# Mutating a minibinder against a DUF6933 domain-containing protein

The binder covered two adjoining patches on its target, a DUF6933 domain-containing protein from unclassified Candidatus Dependentiae. One was a helix face of mixed hydrophobic and charged side chains, and the other a loop bearing a proline, a lysine and three consecutive tyrosines. All structures and binding effects described here were computed, not measured.

Target sequence: MALIQCTQKLLAKLDSFDVGLMEETTSILGDWHANLLCIERRNCILFTNDLTLYSIFLPKIVKAHFQKLAEVFTQALALNLEAEALGQHIEPIFAEYKNKLIFTKSNNRSVLGSMNDIAYIVKLRVFDHGGLDHCDCLKLNKTINCTPFKAIKYYYPIECLTKLLMIQGEKRYD

Starting binder: DNIKRIFRYLEYKFQKFLFKNYDKNFTPDSPEYKELENKFKEFAEKLSKIDDEDKEELDKLADEFEKELEEIEAKIQ

Here is the predicted structure of the unmutated complex.
Amino acid sequence: MALIQCTQKLLAKLDSFDVGLMEETTSILGDWHANLLCIERRNCILFTNDLTLYSIFLPKIVKAHFQKLAEVFTQALALNLEAEALGQHIEPIFAEYKNKLIFTKSNNRSVLGSMNDIAYIVKLRVFDHGGLDHCDCLKLNKTINCTPFKAIKYYYPIECLTKLLMIQGEKRYD
Amino acid sequence: DNIKRIFRYLEYKFQKFLFKNYDKNFTPDSPEYKELENKFKEFAEKLSKIDDEDKEELDKLADEFEKELEEIEAKIQ
């Protein structure tokens, strides 16, 4: 089971029955935060992993995507992990997320501060590429996940994610 | 390795500053733009002289650079 802690603007886009209670999590990656962004008057979503700051930006999200947000998120996560040469970890992660992804109200302000910085990186890269319609989102996500953050002692989110997945892989093997 | 991470952090802050202020009275000819470039070069040089294993001093340099950027940004408005 994992929680996706949403900002108020994102929660307003979701059906109320998808909003769950806060529960203790035991997932491989821990919990996530999600933030609704408005870029070029289009809805976009930034997902950020709480433990690693590993992030997934999804552009141009419409009503149909919001209605299936758990599937949209997990498909995007799989594509990004494959692009990072971490595809061997997809199956164990998906086994945990099946019927156990819960979207809830955010109550952790420390991750939200880092997400504001990540949102600026996203906007910068979208601008550099000439707009949302010209962005390669896998390349954009690789760039933001290779940016150092003070909150993780100037490591890169991809380094922290890789280390976390290696530790979890060793536990499963042993 | 740590020096490289801090340099990329300084670069990110420099790029963010340019993006945040690009549509103001902030052009390559403005005093504040030149001050920003000079501060970035100054801090990159200071960074190269710090022991890669001195994480406390590396973090302090990053904090000082951010403070300098805030002071420059205050002049643009």
């Amino acid at each position: 089971m994992a929680l996706i802690q949403c900002t108020q603007k994102l929660l307003a886009k979701l059906d109320s029955f998808d909003v769950g209670l806060m529960e203790e999590t035991t997932s491989i990656l821990g919990d996530w935060h999600a933030n609704l962004l408005c870029i070029e008057r289009r809805n976009c979503i930034l997902f950020t992993n709480d433990l690693t700051l590993y992030s997934i930006f999804l552009p141009k999200i419409v009503k149909a995507h919001f209605q299936k947000l758990a599937e949209v998120f997990t498909q995007a996560l799989a594509l990004n992990l494959e692009a990072e040469a971490l595809g061997q970890h997809i199956e164990p992660i998906f086994a945990e997320y099946k019927n156990k992804l819960i979207f809830t109200k955010s109550n952790n302000r420390s991750v939200l501060g880092s997400m504001n910085d990540i949102a600026y990186i996203v906007k910068l890269r979208v601008f550099d590429h000439g707009g949302l319609d010209h962005c390669d989102c896998l390349k954009l996500n690789k760039t933001i996940n290779c940016t150092p953050f003070k909150a993780i002692k100037y490591y890169y989110p991809i380094e922290c994610l890789t280390k976390l997945l290696m530790i979890q892989g060793e536990k499963r093997y042993d | 390795d740590n020096i490289k991470r801090i340099f990329r952090y300084l670069e990110y802050k420099f790029q963010k500053f340019l993006f945040k202020n690009y549509d103001k009275n902030f052009t390559p000819d403005s005093p504040e733009y030149k001050e920003l470039e000079n501060k970035f070069k100054e801090f990159a040089e200071k960074l190269s002289k710090i022991d890669d294993e001195d994480k406390e001093e590396l973090d302090k340099l990053a904090d000082e650079f951010e403070k300098e950027l805030e002071e420059i940004e205050a002049k643009i408005q």

Helix 1 of the 77-residue binder spanned both patches, while helix 3 met the loop. The starting design served as the first lead. Below, residues numbered above 100 belong to the target, and all others to the binder.

## Round 1: leucine 18 to lysine, tyrosine 22 to arginine, lysine 55 to methionine

Leu18 in helix 1 had no stable target contact. Tyr22, in a loop, grazed Phe127, and Lys55 in helix 3 grazed Tyr155. Against the starting design, these mutations were predicted to give a better binder, which became the current lead. Arg22 lay against Phe127 and Met55 against Tyr154, while Lys18 stayed off the interface. Long side chains covering aromatic rings may have helped, though no mutation was isolated.

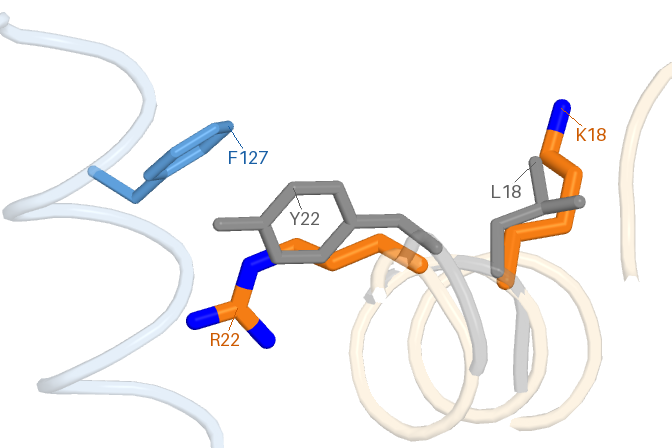
Tyrosine 22 to arginine and leucine 18 to lysine with target Phe127, showing old side chains in gray, new ones in orange and the target's in blue. Each close-up shows one of several predicted models, with close polar atoms joined by dashes; the description keeps to bonds found in a majority of the models.

## Round 2: arginine 5 to glutamate, tyrosine 9 to lysine, phenylalanine 19 to glutamine

Along helix 1, Arg5 touched Tyr154 and Tyr155, and Tyr9 touched Pro148, Lys150 and Tyr154. Phe19 nestled among Tyr120, Lys123, Leu124 and Phe127. Predicted binding after the mutations was far worse than that of the current lead. The binder sat differently: Glu5 lost steady contact, Lys9 kept only Tyr154, and Gln19 only Tyr120. Losing packing on both patches probably caused the drop.

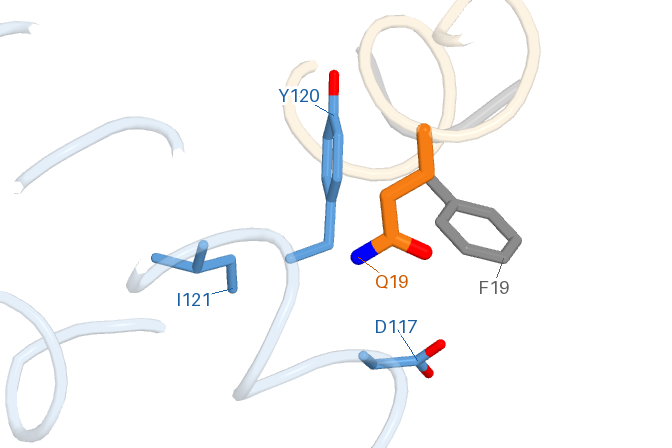
Phenylalanine 19 to glutamine with target Asp117, Tyr120 and Ile121, the old binder overlaid on the new pose.

## Round 3: isoleucine 6 to glutamate, arginine 8 to histidine

In helix 1, Ile6 rested on Tyr154 and Arg8 on Pro148. The computed binding call was a large loss. His8 kept Pro148 and hydrogen-bonded to Tyr156, but Glu6 hardly reached Tyr154. Met55 and Asp59 also lost their packing against that ring, and Arg22 left Phe127. Replacing a hydrophobic side chain with a charge may have unsettled the cluster around Tyr154.

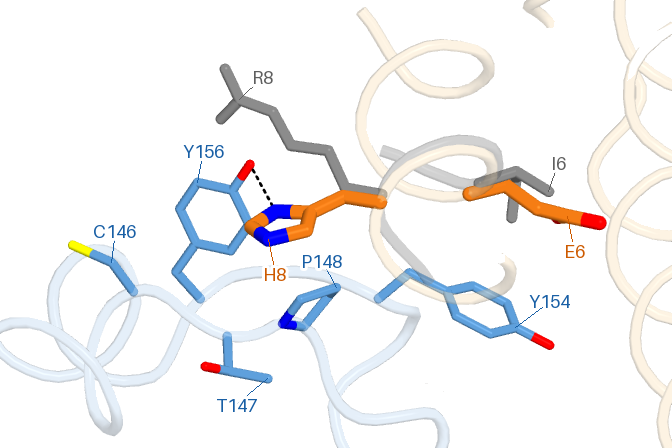
Arginine 8 to histidine and isoleucine 6 to glutamate with target Pro148, Tyr154 and Tyr156.

## Round 4: phenylalanine 17 to methionine, aspartate 63 to asparagine

Phe17 in helix 1 made no lasting target contact, while Asp63 in helix 3 formed a salt bridge with Lys150. The pair was predicted to leave the binder holding the target more tightly, and was carried forward. Asn63 hydrogen-bonded to Lys150, and Met17 remained uninvolved. Arg5 gained Tyr156, while Arg22 loosened from Phe127. These contacts did not clearly explain the gain.

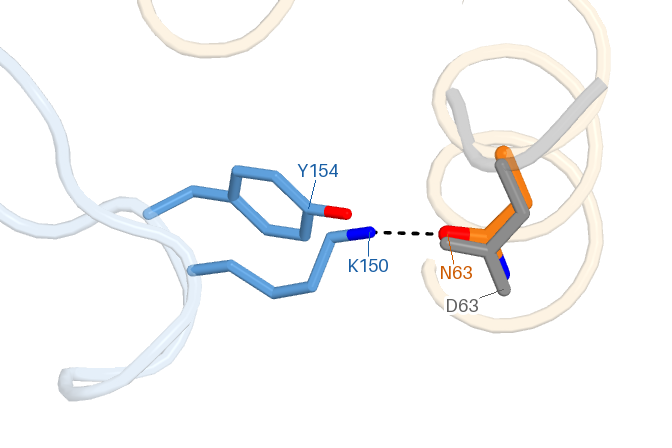
Aspartate 63 to asparagine with target Lys150 and Tyr154.

## Round 5: phenylalanine 19 to leucine, arginine 22 to phenylalanine, glutamate 66 to arginine

Phe19 covered the target helix, Arg22 brushed Phe127, and Glu66 in helix 3 paired with Lys150. Engineered into the current lead, the mutations greatly loosened modelled binding. Leu19 reached only Tyr120 and Leu124, Phe22 found no stable partner, and Tyr9 lost Pro148 and Lys150. Arg66 put a positive charge beside Lys150, so repulsion likely compounded the reduced packing.

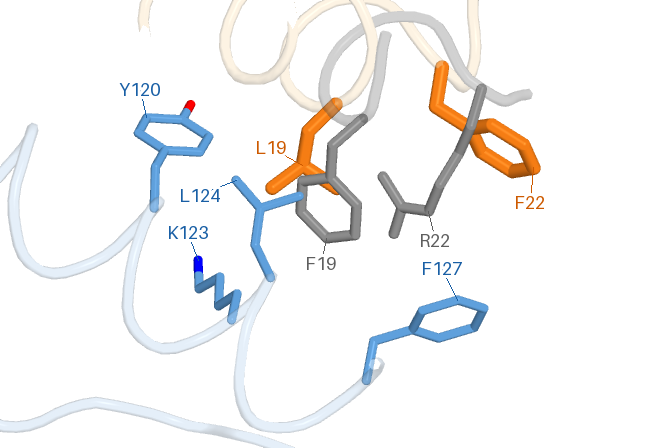
Phenylalanine 19 to leucine and arginine 22 to phenylalanine with target Tyr120, Lys123, Leu124 and Phe127.

## Round 6: tyrosine 12 to histidine, aspartate 59 to glutamate

Tyr12 in helix 1 hydrogen-bonded to the Asp117 backbone and lay against Ile121 and Thr147. Asp59 in helix 3 touched and hydrogen-bonded to Tyr154. The prediction suggested roughly unchanged binding, so the current lead stood. Both replacements kept the packing without the hydrogen bonds, and Ala62 lost Tyr154. Those bonds apparently contributed little.

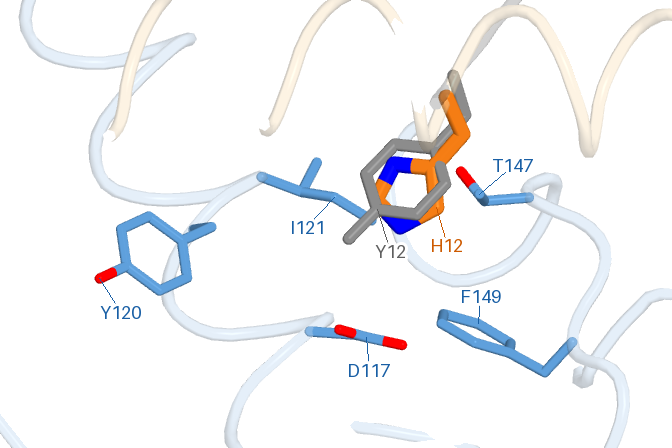
Tyrosine 12 to histidine with target Asp117, Ile121 and Thr147.

## Round 7: arginine 5 to glutamate, phenylalanine 19 to glutamine

Arg5 now lay across Tyr154, Tyr155 and Tyr156 and formed a salt bridge with Glu159. Phe19 held its helical patch. Against the current lead, the mutations were predicted to leave a far poorer binder. It could not be placed reliably, so no new contacts could be read. Possibly both patches had lost an anchor.

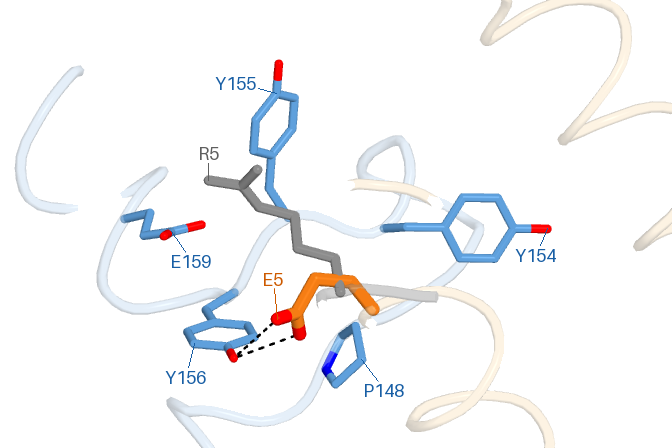
Arginine 5 to glutamate with target Tyr154, Tyr155, Tyr156 and Glu159.

## Round 8: phenylalanine 19 to histidine, methionine 55 to glutamine

Phe19 reached from Tyr120 to Phe127, whereas Met55 only skimmed Tyr154. Expected binding after the mutations was worse than that of the current lead. His19 hydrogen-bonded to Tyr120 and kept Leu124, but lost Lys123 and Phe127. Gln55 had no steady partner, and Tyr12, Lys13 and Lys20 also gave up contacts. A smaller, polar ring probably covered the helix less well.

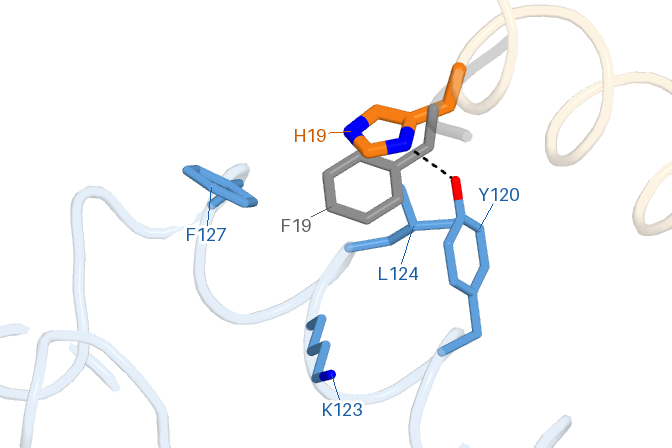
Phenylalanine 19 to histidine with target Tyr120, Lys123, Leu124 and Phe127.

## Round 9: arginine 5 to glutamate, lysine 13 to arginine

Arg5 engaged the loop tyrosines and Glu159, and Lys13 in helix 1 formed a salt bridge with Asp117. The binding prediction was a large loss. Glu5 left the tyrosines and sat near Glu159, Arg13 made no stable contact, and Arg8 lost Pro148. Turning attraction to Glu159 into repulsion plausibly hurt, consistent with the earlier glutamate 5 designs.

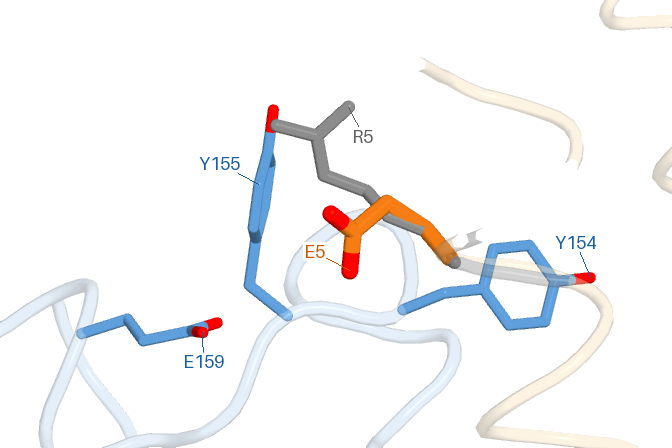
Arginine 5 to glutamate with target Tyr154, Tyr155 and Glu159, the old binder overlaid on the new pose.

## Round 10: lysine 20 to phenylalanine, methionine 55 to tyrosine, alanine 62 to phenylalanine

Lys20 in helix 1 leaned on Tyr120. In helix 3, Met55 grazed Tyr154 and Ala62 sat against it. The mutations were expected to leave the binder holding far less tightly. No dependable arrangement of the complex emerged. A ring in place of the small Ala62 may have crowded Tyr154, but no contacts were available to confirm this.

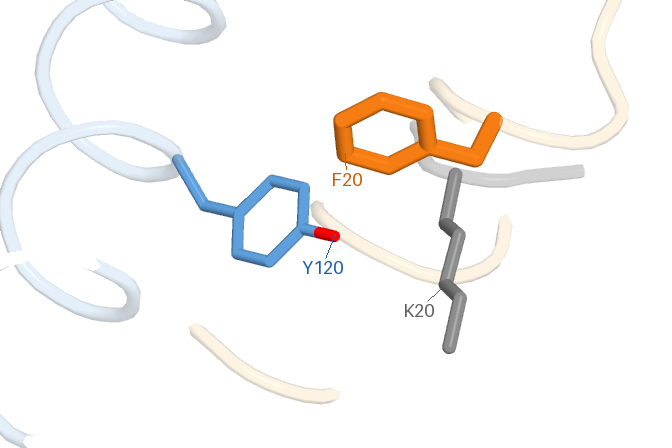
Lysine 20 to phenylalanine with target Tyr120.

## Round 11: glutamine 15 to glutamate

Gln15 in helix 1 lightly touched Leu124 and Arg125. Built into the current lead, the mutation roughly preserved predicted binding and was not kept. Glu15 formed a salt bridge with Arg125, whose benefit may have been offset by the cost of shedding water.

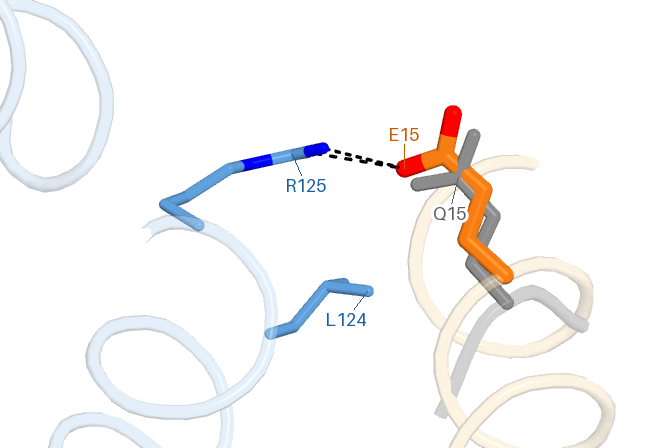
Glutamine 15 to glutamate with target Leu124 and Arg125.

## Round 12: arginine 8 to leucine, phenylalanine 19 to methionine, aspartate 59 to tryptophan

Arg8 touched Pro148 and Tyr156, hydrogen-bonding to the latter. Phe19 occupied its usual patch, and Asp59 hydrogen-bonded to Tyr154. Modelling suggested much poorer binding. Leu8 and Trp59 kept their packing, with Trp59 adding Lys153, but neither kept its hydrogen bond. Met19 lost Tyr120 and Phe127. The missing ring-to-ring contacts likely contributed, although the mutations were not separated.

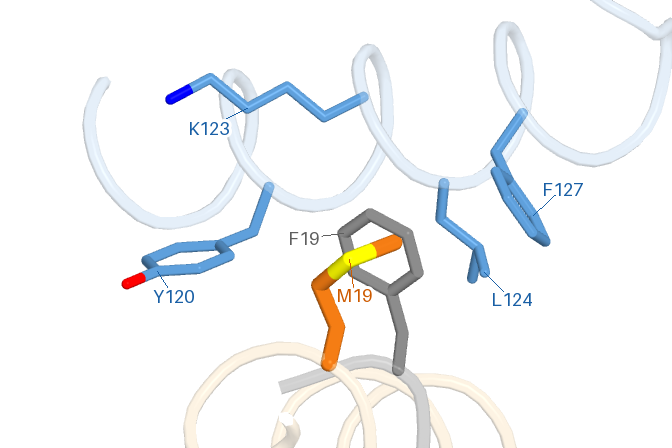
Phenylalanine 19 to methionine with target Tyr120, Lys123, Leu124 and Phe127.

## Round 13: tyrosine 12 to valine

Tyr12 still touched Ile121 and Thr147 and hydrogen-bonded to the Asp117 backbone. Against the current lead, this single mutation was predicted to make a better binder, and it was adopted. Val12 kept the packing without the bond. Arg22 regained Phe127, while Lys13 lost its salt bridge with Asp117. A compact hydrophobic side chain seemingly sufficed here, and perhaps let helix 1 settle better.

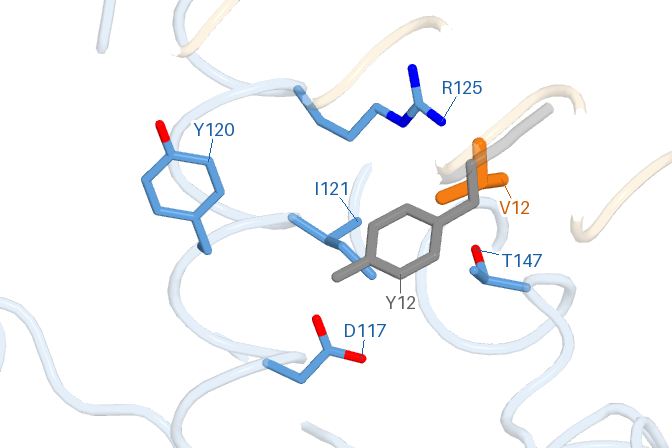
Tyrosine 12 to valine with target Asp117, Ile121 and Thr147.

## Round 14: tyrosine 9 to aspartate, lysine 16 to isoleucine

Tyr9 lay against Pro148, Lys150 and Tyr154. Lys16 in helix 1 paired with Asp117 and touched Tyr120. Computed binding after the mutations was worse than that of the current lead. Asp9 kept Pro148 and Tyr154 but lost Lys150, and Ile16 touched Tyr120 and Ile121 with no salt bridge. Arg5, Phe19 and Asp59 each lost some packing. Both the missing ring and the missing charge pair could have mattered.

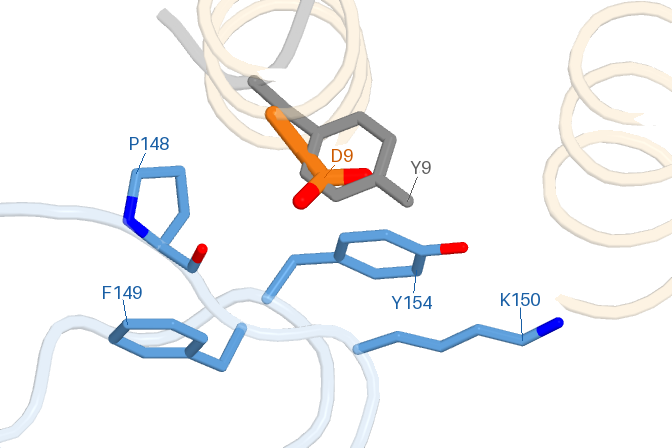
Tyrosine 9 to aspartate with target Pro148, Lys150 and Tyr154.

## Round 15: glutamine 15 to glutamate

With Val12 in place, Gln15 hydrogen-bonded to Arg125. The computed binding call was essentially no change, and glutamine stayed. Glu15 again formed a salt bridge with Arg125, apparently an even trade for the hydrogen bond.

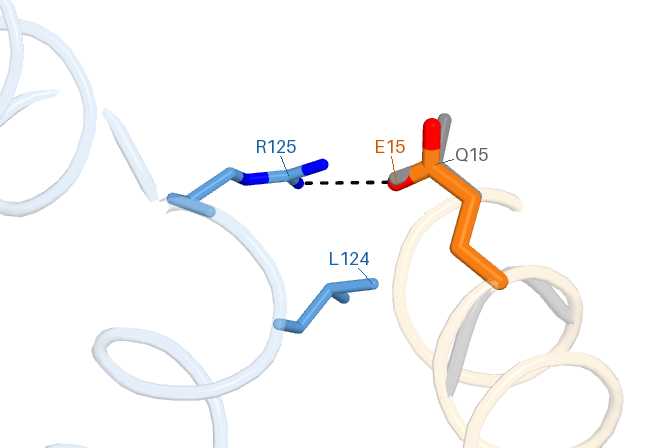
Glutamine 15 to glutamate with target Leu124 and Arg125.

## The final design and what the target favored

The best design came from round 13 and was predicted to bind far better than the start, with a confidently modelled interface. It carried Val12, Met17, Lys18, Arg22, Met55 and Asn63.

Final binder: DNIKRIFRYLEVKFQKMKFKNRDKNFTPDSPEYKELENKFKEFAEKLSKIDDEDMEELDKLANEFEKELEEIEAKIQ

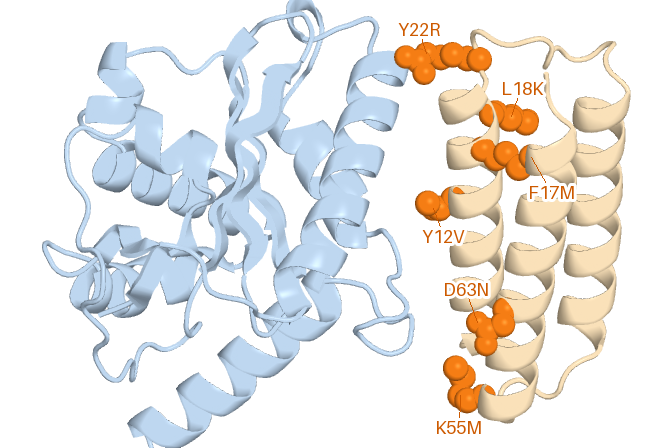
The final complex, with the target in pale blue, the binder in pale orange and side chains that differ from the start as orange spheres.

On the target helix, the predictions favored phenylalanine at binder position 19, spanning Tyr120, Lys123, Leu124 and Phe127. Every design that replaced it fared worse, though always with other mutations present. They also favored a compact valine at 12 against Ile121 and Thr147, the only gain traced to one mutation, and probably lysine at 16 beside Asp117. Position 15 accepted glutamine or glutamate.

On the target loop, the favored designs kept arginine at 5 across the tyrosines and Glu159, arginine at 8 and tyrosine at 9 against Pro148, and Ile6, Asp59 and a small Ala62 around Tyr154. Asn63 and Glu66 supplied polar and acidic partners for Lys150. Judging from combined mutations, the predictions argued against acidic side chains at 5, 6 and 9, a positive charge at 66, and bulky rings on helix 3 near Tyr154.